# Mutations in a minibinder against a PqqD family protein

The target was a PqqD family protein from Pseudonocardiaceae.

Target sequence: MEHTIPLRRADVRTRRYRGVLVIATSERAFELNEEAEFVFRAIDGAATVHDIAARLADRYRYALLDAIADTWALVEALAERNVVVTAPGQAGATSSYGWTSPSAL

Starting binder sequence: SEEEKEKLKEEYKEQGKEDLEKLAEEYSKKTGKSKEEVLEILEKMFEELLDELLNDEEEEDPLDFTYYMNIFPAVVKNFFAKQ

Folding the sequences together gives this model.
Amino acid sequence: MEHTIPLRRADVRTRRYRGVLVIATSERAFELNEEAEFVFRAIDGAATVHDIAARLADRYRYALLDAIADTWALVEALAERNVVVTAPGQAGATSSYGWTSPSAL
Amino acid sequence: SEEEKEKLKEEYKEQGKEDLEKLAEEYSKKTGKSKEEVLEILEKMFEELLDELLNDEEEEDPLDFTYYMNIFPAVVKNFFAKQ
Repeated sequence: MEHTIPLRRADVRTRRYRGVLVIATSERAFELNEEAEFVFRAIDGAATVHDIAARLADRYRYALLDAIADTWALVEALAERNVVVTAPGQAGATSSYGWTSPSAL
Repeated sequence: SEEEKEKLKEEYKEQGKEDLEKLAEEYSKKTGKSKEEVLEILEKMFEELLDELLNDEEEEDPLDFTYYMNIFPAVVKNFFAKQ
């Protein structure tokens, strides 16, 4: 789970519109809040979920275990929306934790 | 060029007419405003989106019309959630 390396799909585009990061694919788009943006921008095809979570925890003063759960939940949500790919068979948990949309509060 | 951006903006406005009308009908029901009133709001919002994002050509690969039609509904949803 936390050793999974996420990679952005090739059709993903990003734009900043009125101060908010919008990510878009050929199928849909989402707005990301500040923390979701931090996680998304850390996805580089080399960092694991654990690596990204450690950065999130340090930046926002989270407990590491909470950051791992939040980061995984966001990565899983992005994978479900065809924004990222992860290793098959490592994506087993479902969660609405830590992801964004216009209703992300 | 400025002329090319303006031409592209007008093309995307024409291409998006049906999508904007569908959104206007949806948000007319949600807000209680007339479809015509909502459509005027959406047309102005879409033009502002095109103006901003067509000028942001240095960010990444260019967006085609499909991407604009995926982005705009998300922007509209956020706008009306704040009403």

All structures and binding effects reported here were computed, and none were measured.

## The contact with target Y17

Applied to the starting binder, L to M at position 49 and V to I at position 75 were predicted to benefit binding. These residues, in helices 2 and 3 respectively, packed against target Y17 both before and after mutation. The longer hydrophobic side chains may have fitted its aromatic ring more closely, although their separate effects were unknown. This variant became the parent sequence.

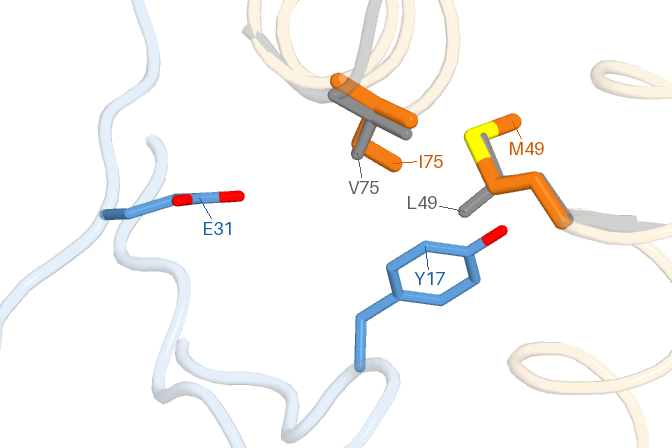
L to M at position 49 and V to I at position 75 near target Y17 and E31, with old side chains in gray, new ones in orange and target residues in blue. Here and below, any dashes link polar atoms that lie close in one sampled model; a bond that most other predictions lack is treated as absent in the text.

## Loop position 61 and helix position 74

D to H at position 61 with A to F at position 74 amounted to a predicted downgrade. In the loop, H61 kept the packing on target R13 and the backbone hydrogen bond to target R15, but lost the salt bridge to R13. In helix 3, A74 had only grazed target A29, whereas F74 lay against target F30 and E31. Binder I71 also lost contact with A29. Neither mutation was retained.

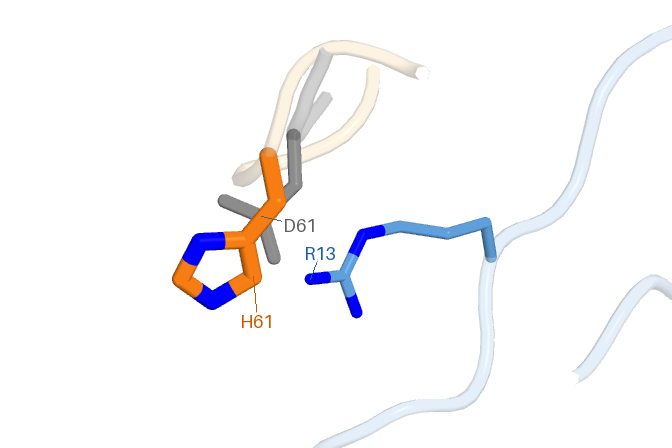
D to H at position 61, beside target R13.

With I to K at position 41 and A to F at position 74, predicted affinity fell. Position 41, in helix 2, had no stable target contact in either form, while F74 again reached target F30 and E31. Its recurrence suggested that the ring was poorly accommodated, though K41 could also have disturbed the binder's fold. The parent sequence was kept.

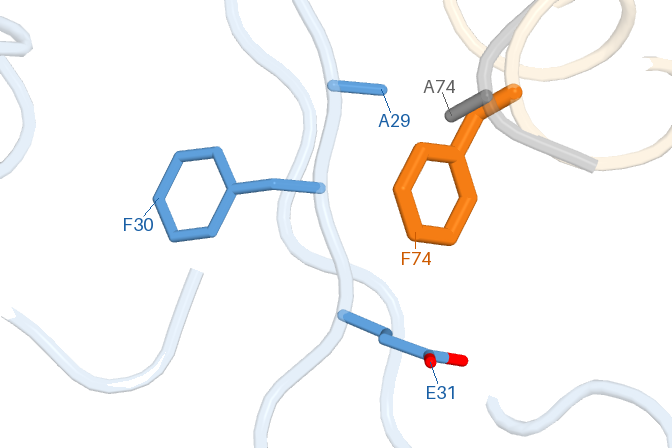
A to F at position 74, with target A29, F30 and E31.

For D to T at position 51 with D to H at position 61, modelled binding stayed about where it was. Neither residue at position 51, in helix 2, engaged the target. H61 again gave up the salt bridge to target R13 while keeping its other contacts. That bridge therefore appeared dispensable, pointing to F74 as the likelier cause of the earlier decline with H61. The variant was not adopted.

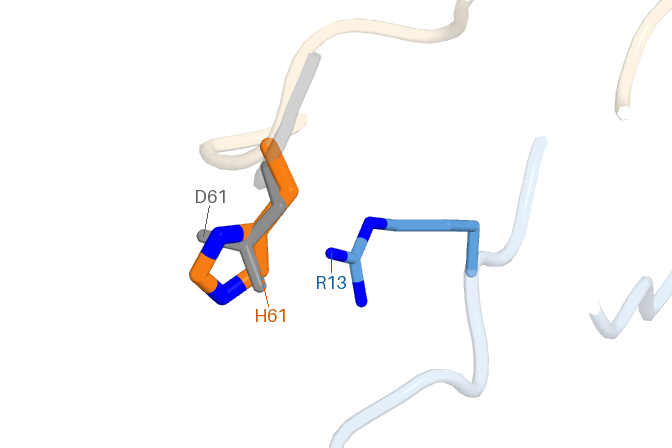
D to H at position 61, next to target R13.

E to D at position 47 with A to F at position 74 was predicted to be detrimental. Position 47, in helix 2, made no lasting target contact before or after, and F74 exchanged alanine's glancing contact with target A29 for packing on target E31. F74 had now accompanied a decline with different partner mutations, which implied that the site was unsuited to a bulky ring. Both mutations were discarded.

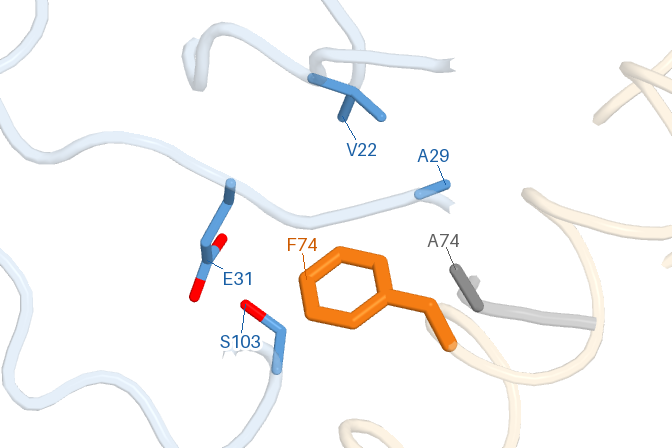
A to F at position 74, with target V22, A29, E31 and S103.

## Helical positions in and around the interface

E to R at position 52 with T to Y at position 66 was a large predicted downgrade, and the complex could not be modelled reliably. In the parent sequence, E52 in helix 2 packed on target Y17 and hydrogen-bonded to the backbone of target R18, while T66 in helix 3 just brushed target S26. A positive charge near R18 or crowding near S26 could have been responsible, but no dependable contacts were available to decide. The parent sequence stood.

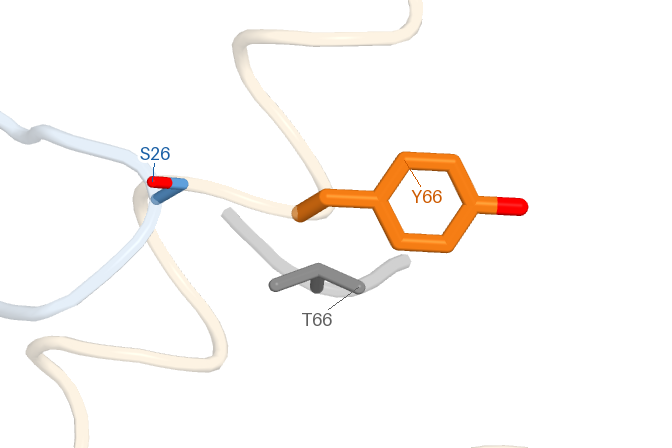
T to Y at position 66 near target S26, with the variant superimposed on the pose of the parent sequence.

With Q to K at position 15 and P to T at position 73, predicted affinity rose sharply. Neither position, in helices 1 and 3 respectively, contacted the target consistently before or after. Elsewhere, binder A74 settled onto target A29 as I71 left it, and binder N78 gained packing and a hydrogen bond with target E31. Proline lacks the backbone NH needed for helical hydrogen bonding, so its replacement may have let helix 3 sit better, although a contribution from K15 could not be excluded. This variant became the parent sequence.

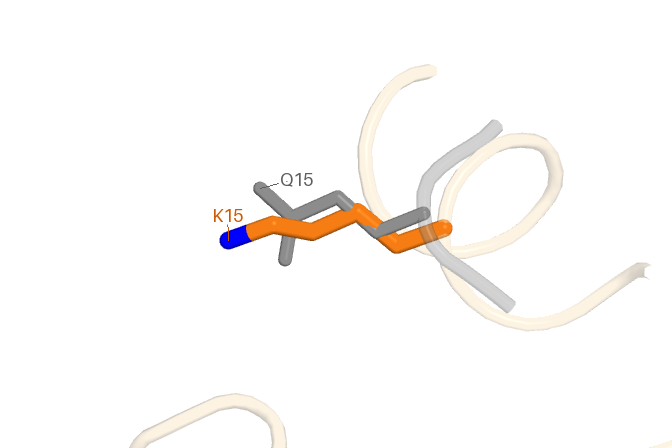
Q to K at position 15, with no target residue near enough to be drawn.

## The loop along target R13 and R15, and neighboring helices

For D to Q at position 56 with L to Q at position 63, modelled binding became much worse. Both positions lay in the loop. D56 had scarcely reached target R16, whereas Q56 hydrogen-bonded to its backbone and packed on target R15. Q63 still lay against target R13 and R15, but binder D61 lost its packing on R13. Leucine plausibly suited the aliphatic stems of these arginines better than a polar amide did, and new hydrogen bonds elsewhere did not rescue the variant. It was dropped.

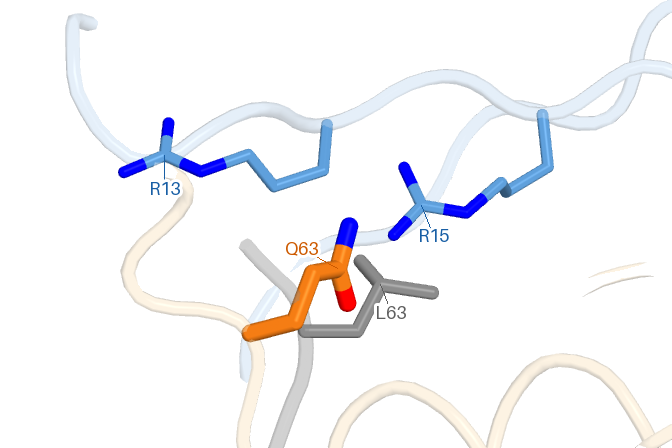
L to Q at position 63, against target R13 and R15.

E to L at position 60 with D to Y at position 61 was predicted to harm binding. L60 lost the marginal contact that E60 had made with target T14, while Y61 preserved the packing on target R13 and the backbone hydrogen bond to target R15. These small changes did not explain the result, although the loop had lost negative charge beside an arginine-rich surface. Neither mutation was kept.

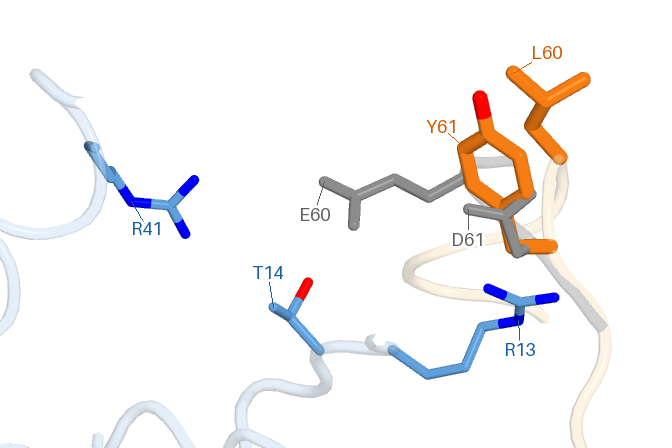
E to L at position 60 and D to Y at position 61, with target R13, T14 and R41.

L to P at position 63 with N to Q at position 70 was a major downgrade in the predictions. P63 lost leucine's packing on target R15 and barely reached R13, and binder D61 lost its backbone hydrogen bond to R15. In helix 3, N70 had hydrogen-bonded to the backbone of target T25 and S26 and packed on R28. The longer Q70 added packing on S26 and E27 but lost the bond to T25. Both sites thus appeared disrupted, and the parent sequence was retained.

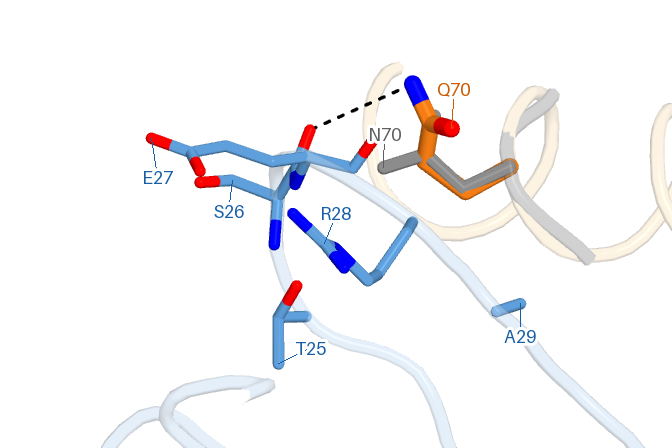
N to Q at position 70, with target T25, S26, E27, R28 and A29.

## Helix 3 against the target strands, and flanking contacts

With E to L at position 48 and N to E at position 70, predicted affinity decreased. In helix 2, E48 had formed a salt bridge with target R18, whereas L48 only grazed Y17, and binder E52 lost its own bridge to R18. E70 packed on target E27 and R28 but made neither of asparagine's hydrogen bonds, perhaps because a carboxylate cannot donate to backbone carbonyls. Either loss could have mattered, and the variant was set aside.

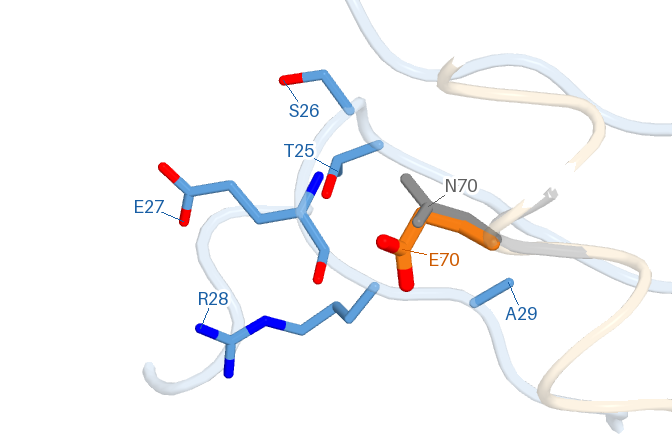
N to E at position 70, with target T25 through A29.

For N to I at position 70 with A to G at position 74, computed binding worsened. I70 packed on target S26, R28 and A29, but its nonpolar side chain could not replace the hydrogen bonds. G74 kept little of alanine's contact with A29 and may also have loosened helix 3, where N78 lost its packing on target E31. The mutations were not carried forward.

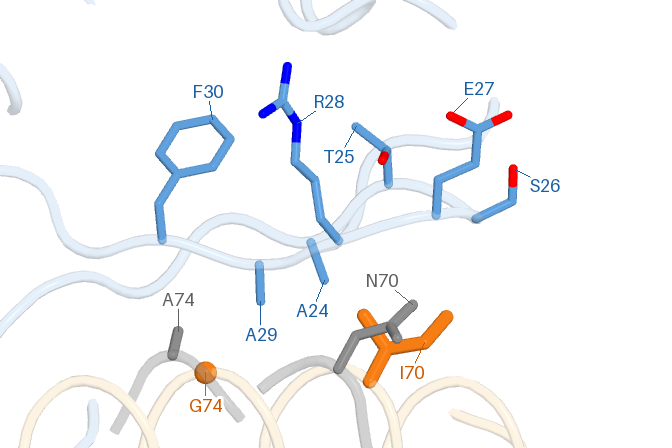
N to I at position 70 and A to G at position 74, with target A24 through F30.

Y to Q at position 67 with I to M at position 75 was predicted to be highly detrimental. In helix 3, Y67 had hydrogen-bonded to the backbone of target D11 and packed on target R13, A24, T25 and S26. Q67 retained only the packing on R13 and A24. Because M75 still met target Y17, loss of the tyrosine was the more plausible cause. The parent sequence was unchanged.

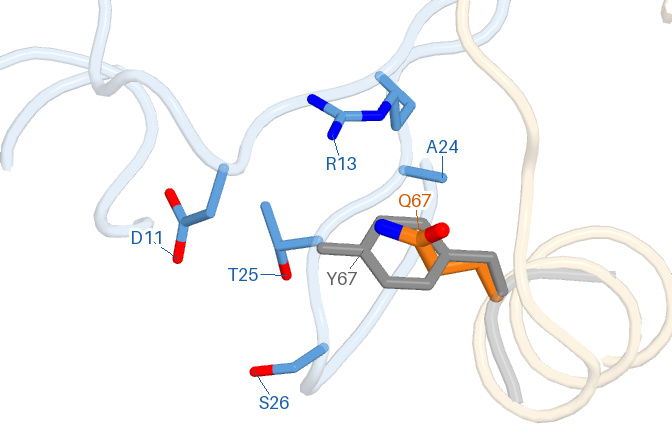
Y to Q at position 67, with target D11, R13, A24, T25 and S26.

L to A at position 53 with A to V at position 74 was a severe predicted downgrade. L53 in helix 2 had packed on target R15 and Y17, and alanine reached neither. Binder D61 also lost its backbone hydrogen bond to R15, and binder L63 its packing on R13. V74 extended alanine's contact with target A29 to V22 and E31, but this either failed to compensate or added strain. Neither mutation was adopted.

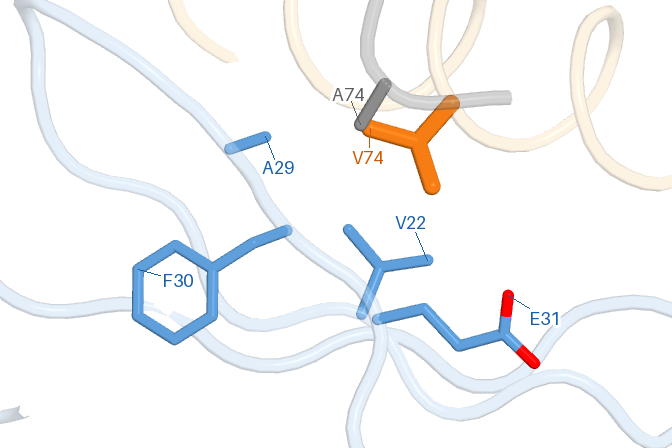
A to V at position 74, with target V22, A29, F30 and E31.

With E to Y at position 58 and Y to W at position 67, predicted affinity dropped steeply. Loop position 58 had no persistent target contact in either form. W67 packed on the same target residues as tyrosine but lost the hydrogen bond to target D11, and new salt bridges from the loop did not offset the decline. Together with the Q67 result, this suggested that the tyrosine hydroxyl mattered. The variant was not kept.

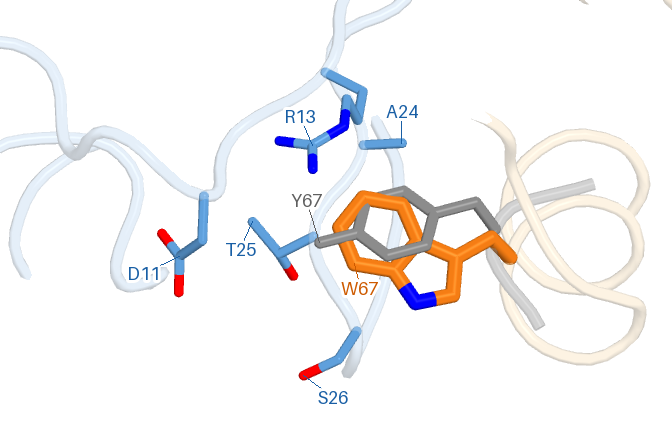
Y to W at position 67, with target D11, R13, A24, T25 and S26.

For D to W at position 61 with I to L at position 75, modelled binding became worse. W61 kept the backbone hydrogen bond to target R15 but no longer packed on R13, while L75 still contacted target Y17. The lost packing or an altered fit against Y17 could have accounted for the decline. The parent sequence was retained.

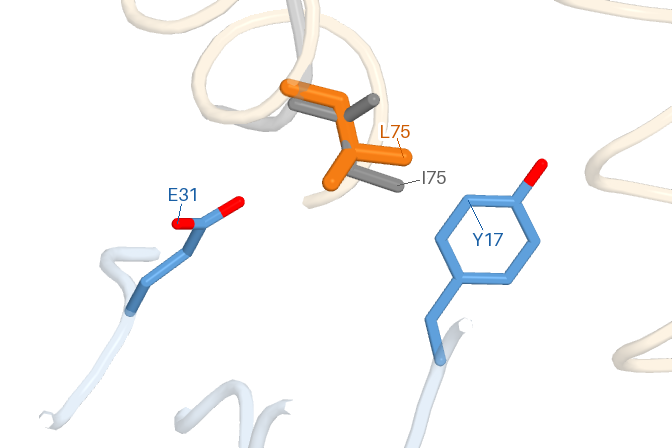
I to L at position 75, with target Y17 and E31.

## The complete interface

The best design carried Q to K at position 15, L to M at position 49, P to T at position 73 and V to I at position 75. It was predicted to bind far better than the starting binder, and its interface was modelled with confidence.

Final binder sequence: SEEEKEKLKEEYKEKGKEDLEKLAEEYSKKTGKSKEEVLEILEKMFEEMLDELLNDEEEEDPLDFTYYMNIFTAIVKNFFAKQ

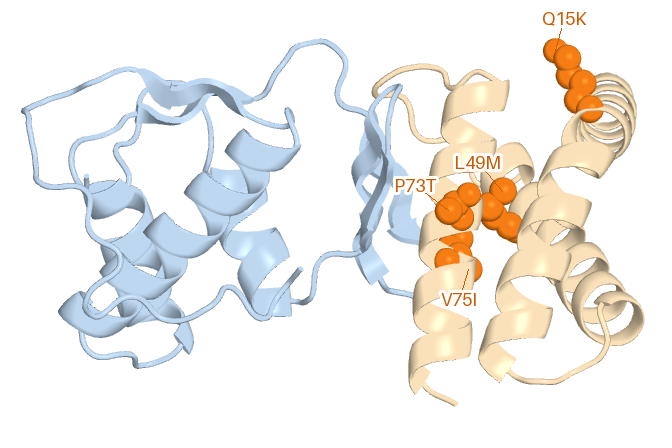
The final complex, with the target in pale blue, the binder in pale orange and the side chains that differ from the start as orange spheres.

Because mutations were made in pairs, preferences at individual positions remained inferences. The predictions favored hydrophobic binder residues around target Y17 (M49, L53 and I75), with L53 and L63 covering target R15 and L63 also covering R13. They favored acidic residues at binder positions 48 and 52, facing target R18. At position 61, histidine appeared tolerated in place of aspartate, whereas tyrosine and tryptophan accompanied weaker predicted binding.

Along helix 3, the predictions favored Y67 and N70 for hydrogen bonds to the target backbone at D11, T25 and S26. The helix also supplied I71 against target V22 and A24, a small alanine at position 74 against A29, and N78 against E31. The changes to avoid appeared to be proline at position 63 or 73, a polar residue at 63, truncation of L53, extra bulk or glycine at 74, and replacements for Y67 or N70 that gave up their hydrogen bonds.